# Shaping a minibinder against a Planctomycetota phosphotransferase

The site on this phosphotransferase enzyme family protein from Planctomycetota posed a mixed chemical problem. A helix presented tryptophan, leucine and small hydroxyl side chains, while the loops around it carried both acidic and basic groups. A binder had to cover the nonpolar surface without leaving polar groups stripped of water and short of partners.

Target sequence: MNEIDSRKRATEYCRALNRETDFDSLLGTGQEGYVWRTNDNSAIKVFDRVVNFDRELACYQILSTHQISDIDGFAVPEMLQFDSDLRVIEMSIVAAPYILDFGKCYVGRPPDFPPDVMEAYEREREEWFEGNWPMVQSALWTLETLGIFYNDARPGNIDCTGHPESKQTGL

Starting minibinder, 68 residues: MSLSEEEREEKREFLARLADRMVDVIGQIEEARRRLEESGSEADRERLERKIKAFQLAVRVFLEVAAE

Folding the sequences together gives this model.
């Protein structure tokens, strides 16, 4: 990832909208890019790659079409606006419990992974989410009814804290 | 409204998967209803309501896609 370039694009995005990026408030970073808070209490995600930007944008457009702000008790950010030239999506900030980060989702069709890959994925998620995995899996299946096939389930993206069905974990 | 052969097959496959999911959710609703009858708790009522909401979403999407 190229933080210098991402900062430039965030600055250009915010300038065009008379906003400011709080570069000291990094809300997230990963293989897809950087997420910063703005002075308007929103989050901007700056994408390194077009494919991840396109996938996340498509997911937010579907969610907006169906007026979804919640999936099975998990908050989902609302897309506020975007800039395709800068590969920036601006979204609302949500508190846990939440589902974030749709840049690796498949849209319209499920991915065609081999069975042994899927078994390893499932075992890993059961280990990470422990007693909460069935609840998370149910929420991901609800996303599939919208044509969103979420395949990057991990505690950084899905936070069960405070969910009514959450079981105590991480002891 | 002229869908290609490939688009029609994709639509059929999506609807079939969605129908299978809807059957699964019906089972989850019955289990949640049974749990609520036993407990009477607000938590179990809210859980049942979330399952019903998920089913209603699935029905709405199914009808929208089928009408295309």
């Amino acid at each position: 990832m190229n933080e210098i370039d991402s900062r430039k694009r965030a600055t250009e995005y915010c300038r065009a909208l008379n906003r400011e990026t709080d570069f000291d408030s990094l809300l997230g970073t990963g293989q897809e890019g950087y997420v910063w808070r703005t002075n308007d209490n929103s989050a901007i995600k700056v994408f390194d790659r077009v494919v991840n930007f396109d996938r996340e944008l498509a997911c937010y457009q579907i969610l907006s079409t169906h007026q979804i702000s919640d999936i099975d008790g998990f908050a989902v950010p609302e897309m506020l606006q975007f800039d395709s030239d800068l590969r920036v999506i601006e979204m609302s900030i949500v508190a846990a419990p939440y589902i974030l980060d749709f840049g690796k989702c498949y849209v319209g069709r499920p991915p065609d992974f081999p069975p042994d890959v899927m078994e390893a994925y499932e075992r890993e998620r059961e280990e990470w989410f422990e007693g909460n995995w069935p609840m998370v899996q149910s929420a991901l299946w609800t996303l599939e009814t919208l044509g969103i096939f979420y395949n990057d389930a991990r505690p950084g993206n899905i936070d069960c804290t405070g969910h009514p069905e959450s079981k105590q974990t991480g002891l | 409204m002229s869908l290609s052969e490939e688009e029609r097959e994709e639509k059929r496959e999506f609807l079939a998967r969605l129908a299978d999911r809807m059957v699964d959710v019906i089972g989850q609703i019955e289990e949640a209803r049974r749990r609520l009858e036993e407990s009477g708790s607000e938590a179990d009522r809210e859980r049942l309501e979330r399952k019903i909401k998920a089913f209603q979403l699935a029905v709405r999407v199914f009808l929208e896609v089928a009408a295309e």

Nothing was measured in the lab; every structure and outcome here was a computational prediction.

On the binder's first helix, E10, F14, R17 and L18 lay against target R109, G147, P110 and T145, respectively, and R21 reached target W141 and E144. On its second helix, R47 and R50 formed salt bridges with target E165, K51 hydrogen-bonded to target S138, and L57 and A58 met target L146 and T145. All swaps were in the binder, and each variant was built on and compared with the best design so far.

## 1. Positions 10, 46 and 47

E10->M, E46->G and R47->H were together favored by the calculation. Binder M10 still rested on target R109, though without glutamate's salt bridge; methionine can suit the aliphatic stem of an arginine. H47 replaced the salt bridge to target E165 with a hydrogen bond, and position 46 had no lasting contact either way. With two salt bridges gone, the contacts did not readily explain the gain. All three swaps were carried forward.

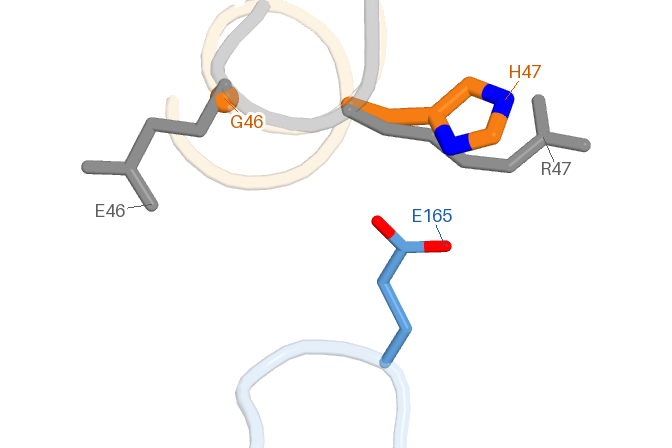
R47->H and E46->G are shown with target E165, with old side chains gray, new ones orange and target residues blue. Dashes in these pictures mark polar contacts in a single prediction; the discussion ignores those that don't recur across predictions.

## 2. Positions 47, 57 and 64

The calculation strongly disfavored H47->Y, L57->V and E64->Y. The binder could no longer be placed reliably. Previously, H47 and E64 had hydrogen-bonded to target E165 and H66, and L57 had nestled against target I68 and L146. Valine may have been too short for that hydrophobic patch, or the tyrosines too bulky for the polar sites. None was kept.

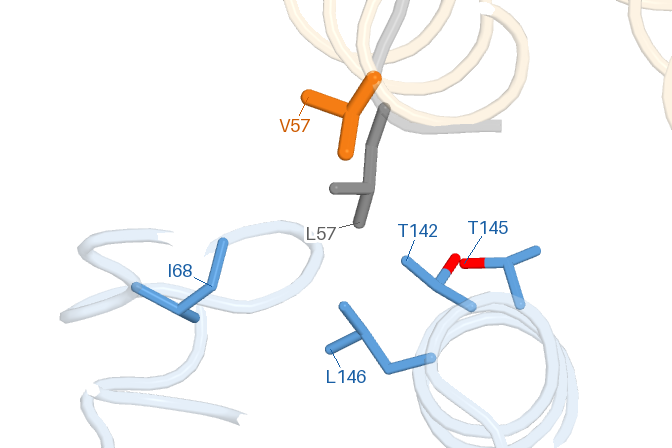
L57->V is overlaid on the earlier design's pose, with target I68, T142, T145 and L146.

## 3. Positions 10, 14 and 18

M10->E, F14->W and L18->Y were heavily disfavored and were dropped. No dependable complex emerged. Glutamate at binder position 10 had been accommodated at the start, so suspicion fell on the larger rings. F14 had lain on target G147 and L18 on target T145, where there may have been little spare room.

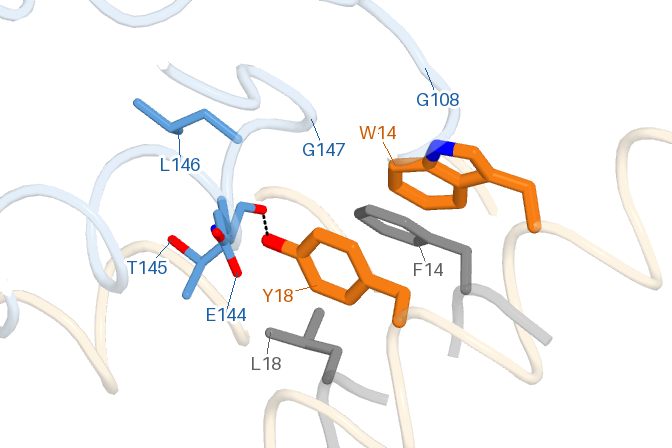
F14->W and L18->Y appear with target G108 and E144 through G147.

## 4. Positions 5, 28 and 47

With E5->P, Q28->E and H47->R, the calculation was essentially indifferent. Binder position 5 stayed off the interface, E28 grazed target S138 and W141, and R47 recovered its salt bridge to target E165. That carboxylate seemed about as well served by histidine as by arginine, although the other swaps could have masked a difference. The best design so far remained variant 1.

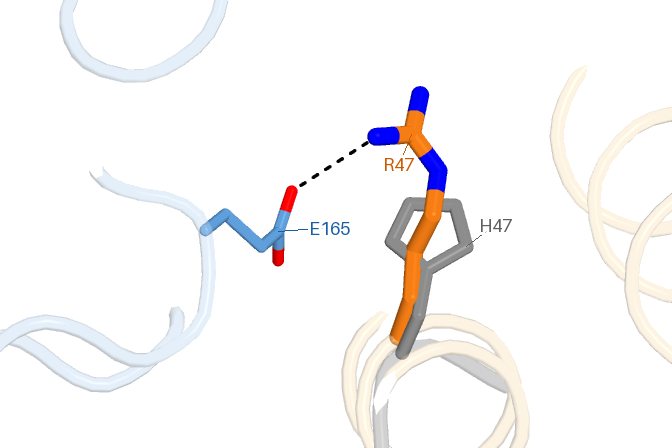
H47->R is drawn beside target E165.

## 5. Positions 22, 28 and 54

The variant carrying M22->K, Q28->E and A54->Q was favored, and it became the best design so far. Binder A54 had only skimmed target D72 and T142, whereas Q54 lay against D72 and hydrogen-bonded to target D72, S138 and T142. An amide both donates and accepts hydrogen bonds, which suits a cluster of carboxylate and hydroxyl groups.

K22 made no sustained contact and E28 only brushed target W141, so Q54 was the likeliest contributor, though it was not tested alone. Binder L57 and V61 also settled onto target T145, while L57 left target I68.

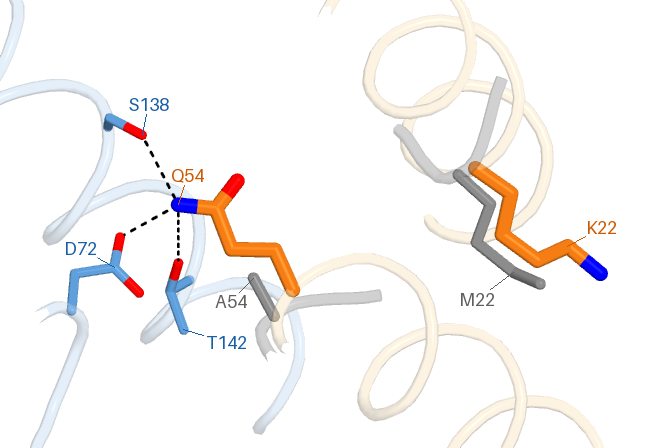
A54->Q and M22->K are shown with target D72, S138 and T142.

## 6. Positions 17, 21 and 61

R17->Q, R21->P and V61->I were strongly disfavored by the calculation, leaving variant 5 in place. The original residues had covered target P110, W141 and T145, respectively; their replacements could not be located with confidence. Proline lacks the backbone NH that a helix needs, so it plausibly distorted the first helix besides removing the contact with tryptophan.

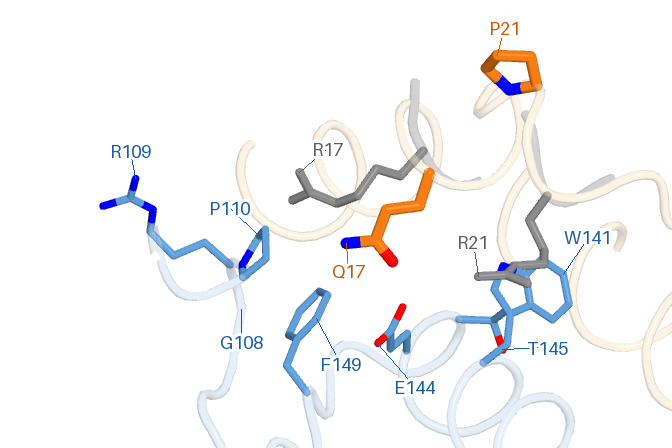
R17->Q and R21->P appear with target residues including P110, W141, E144 and F149.

## 7. Positions 9, 14 and 58

The calculation favored E9->K, F14->Y and A58->V. Where binder F14 had simply rested on target G147, Y14 hydrogen-bonded to the backbone of target T145 and G147, its hydroxyl offering a partner to exposed peptide groups. V58 made firm contact with target T145, which alanine had by then scarcely reached.

K9 gave up a marginal contact with target R109, while binder E6 gained a salt bridge to that arginine and R17 came to lie on target F149. Any of these changes could have contributed, and all three swaps were kept.

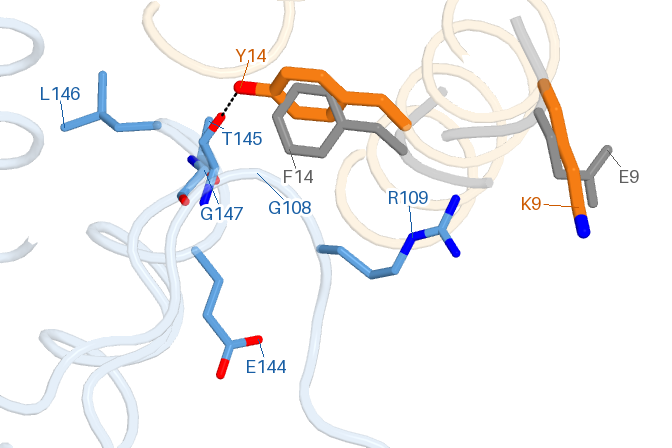
F14->Y and E9->K are drawn with target G108, R109 and E144 through G147.

## 8. Positions 14, 19 and 23

Y14->F, A19->T and V23->A were disfavored and set aside. Binder F14 returned to target G147 without the backbone hydrogen bonds, and R17 left target F149, although R60 gained a hydrogen bond to the backbone of target H66. Positions 19 and 23 had no persistent target contact, which pointed to the missing hydroxyl without excluding effects on the binder's own fold.

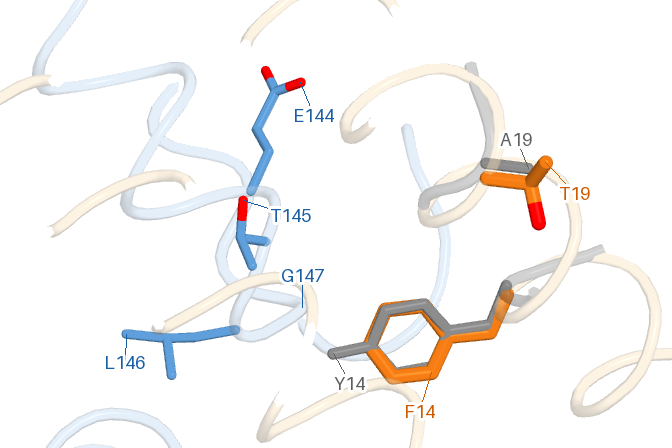
Y14->F and A19->T are shown with target E144 through G147.

## 9. Positions 14, 54 and 58

The combination of Y14->W, Q54->A and V58->A was disfavored by the calculation. All three new side chains made only glancing contacts, giving up the hydrogen bonds of binder Y14 and Q54 and the fit of V58 against target T145. New hydrogen bonds from binder R17 and R21 to target G108 and T142, and a salt bridge from K53 to target D70, apparently did not compensate. Variant 7 stood.

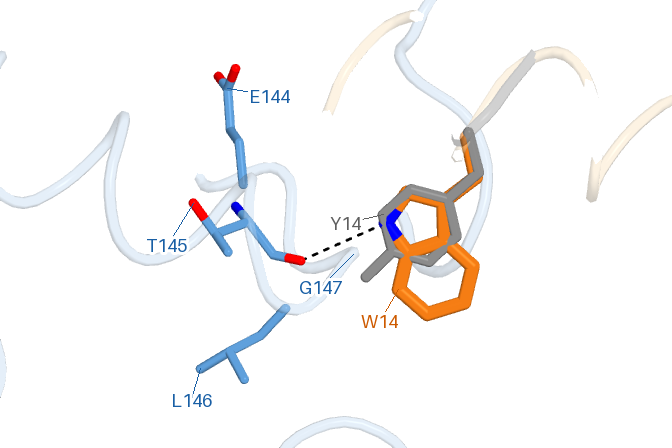
Y14->W appears beside target E144 through G147.

## 10. Positions 17, 18 and 21

R17->Y, L18->Y and R21->T were disfavored by a wide margin and discarded. The binding arrangement became uncertain. Binder R17 and R21 had lain on target F149 and W141, and arginine's long stem and flat guanidinium suit such aromatic faces. Threonine probably lacked the reach, and Y18 may have crowded target T145.

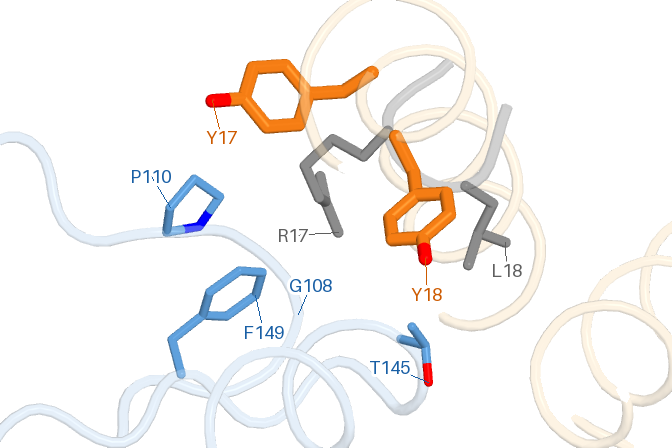
R17->Y and L18->Y are drawn with target G108, P110, T145 and F149.

## 11. Positions 18, 21 and 28

The calculation sharply disfavored L18->F, R21->Q and E28->Q, so none was retained. There was no trustworthy complex to inspect. Binder E28 had hardly reached target W141, making the other swaps likelier causes. Each aromatic tried at position 18 had accompanied a large setback, but here the loss of R21 from target W141 was an equally reasonable explanation.

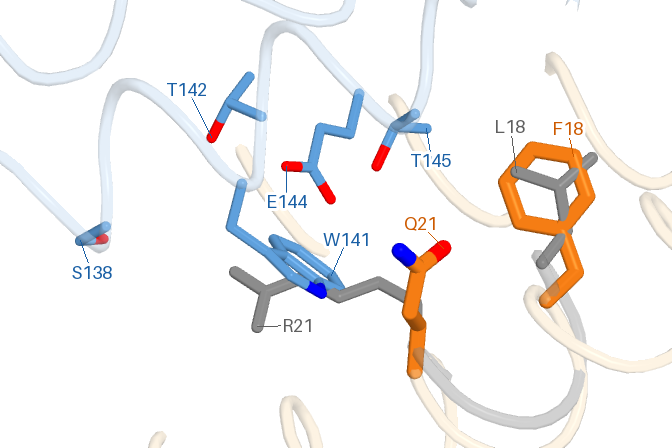
R21->Q and L18->F are shown with target S138, W141, T142, E144 and T145.

## 12. Positions 14, 57 and 58

Together, Y14->W, L57->A and V58->A were strongly disfavored and went no further. The binder had no well-defined placement, whereas variant 9, sharing two of these swaps, had retained one. That contrast suggested that the nonpolar contact of binder L57 with target T145 and L146 was harder to spare than the hydrogen bonds of Q54, at least in this background.

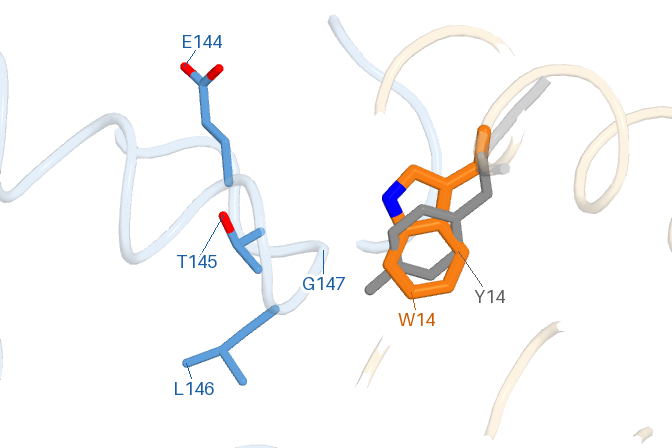
Y14->W is superimposed on the earlier design's pose, with target E144 through G147.

## 13. Positions 10, 14 and 47

M10->A, Y14->R and H47->F were disfavored relative to variant 7, which remained the best design so far. Binder A10 scarcely reached target R109, and R14 only skirted the backbone that tyrosine had bonded. F47 stayed against target E165 but could offer no hydrogen bond. The contacts of binder E6 with target R109 and of R17 with target F149 also disappeared, so the cost may have been spread over several sites.

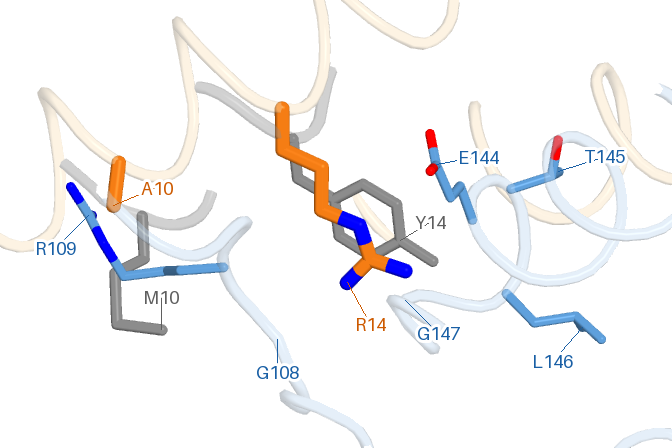
Y14->R and M10->A appear with target G108, R109 and E144 through G147.

## 14. Positions 6, 17 and 21

The calculation heavily disfavored E6->K, R17->K and R21->L, and they were not adopted. Reversing the charge at binder position 6 removed the salt bridge to target R109, and K17 kept only a faint contact with target F149. L21 still covered target W141 and also met target E144, but brought no positive charge to that acidic neighbor. Nonpolar contact there seemed insufficient to offset the combined losses.

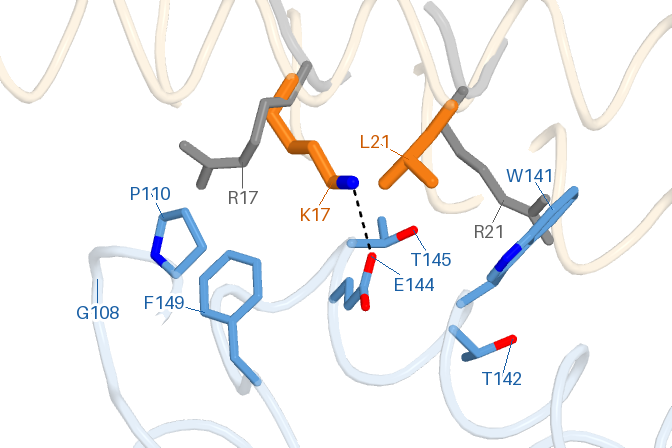
R21->L and R17->K are drawn with target residues including P110, W141, E144 and F149.

## 15. Positions 10, 57 and 61

M10->L, L57->Y and V61->S were strongly disfavored and left behind. With no reliable arrangement predicted, only the old contacts offered clues. Binder M10 had lain along target R109, L57 on target T145 and L146, and V61 on target T145. Tyrosine may have overfilled that patch, while serine would have offered it little nonpolar surface.

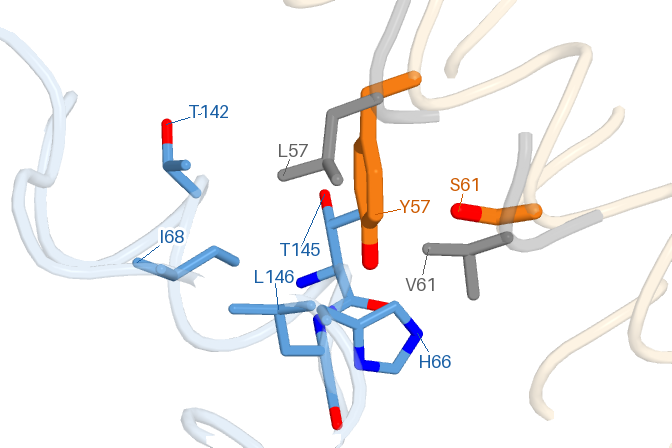
L57->Y and V61->S are laid onto the earlier design's pose, with target H66, I68, T142, T145 and L146.

## 16. Positions 17, 21 and 50

The set R17->K, R21->Y and R50->Q was greatly disfavored by the calculation and was not kept. It removed three binder arginines, two resting on target F149 and W141 and one touching target D72 while forming a salt bridge with target E165. Lost shape and lost charge could both have mattered, but the binder's position was too uncertain to tell.

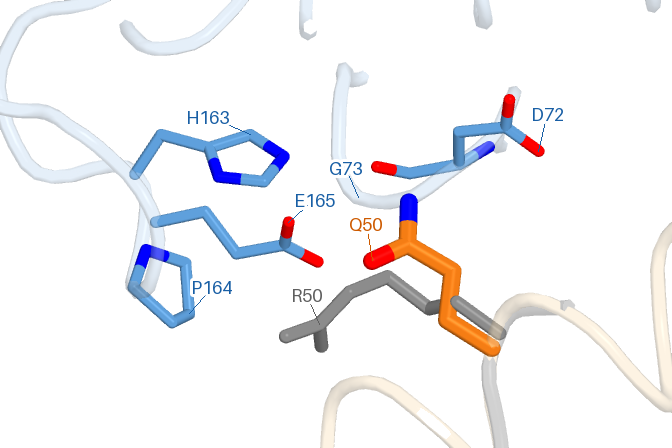
R50->Q is overlaid on the earlier design's pose, with target D72, G73, H163, P164 and E165.

## What the target wants from a binder

Variant 7 was the best overall, strongly favored by the calculation over the start. It carried E9->K, E10->M, F14->Y, M22->K, Q28->E, E46->G, R47->H, A54->Q and A58->V.

Final sequence: MSLSEEERKMKREYLARLADRKVDVIGEIEEARRRLEESGSEADRGHLERKIKQFQLVVRVFLEVAAE

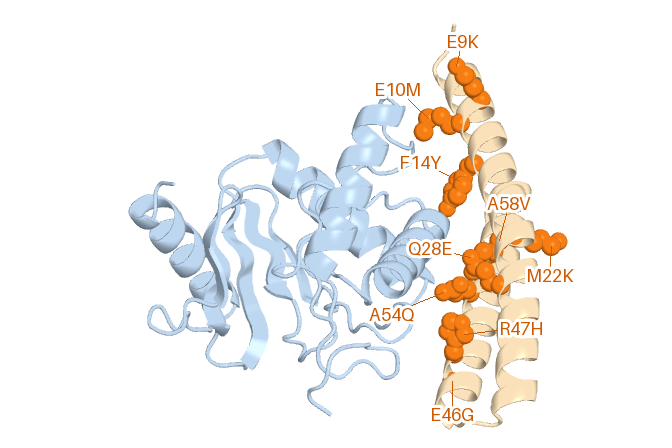
The whole final complex is shown with the target pale blue, the binder pale orange and side chains that differ from the start as orange spheres.

The predictions favored an aliphatic center, with binder L18, L57, V58 and V61 around target T145, and L57 also on target L146. Beside it they favored well-placed hydrogen bonds: tyrosine at binder position 14 for the backbone of target T145 and G147, and glutamine at 54 for target D72 and S138.

Around the rim, the preferred design kept R17 and R21 on target F149 and W141, E6 and M10 at target R109, and R50 at target D72 and E165. Histidine or arginine appeared acceptable at binder position 47, while K51 and E64 supplied hydrogen bonds to target S138 and H66.

The predictions went against variants that put aromatics at binder position 18, shrank or enlarged L57, replaced Y14 or the interface arginines, or reversed the charge of E6. Because swaps always came in threes, each of these preferences remained an inference, with the tyrosine hydroxyl at position 14 the most directly supported.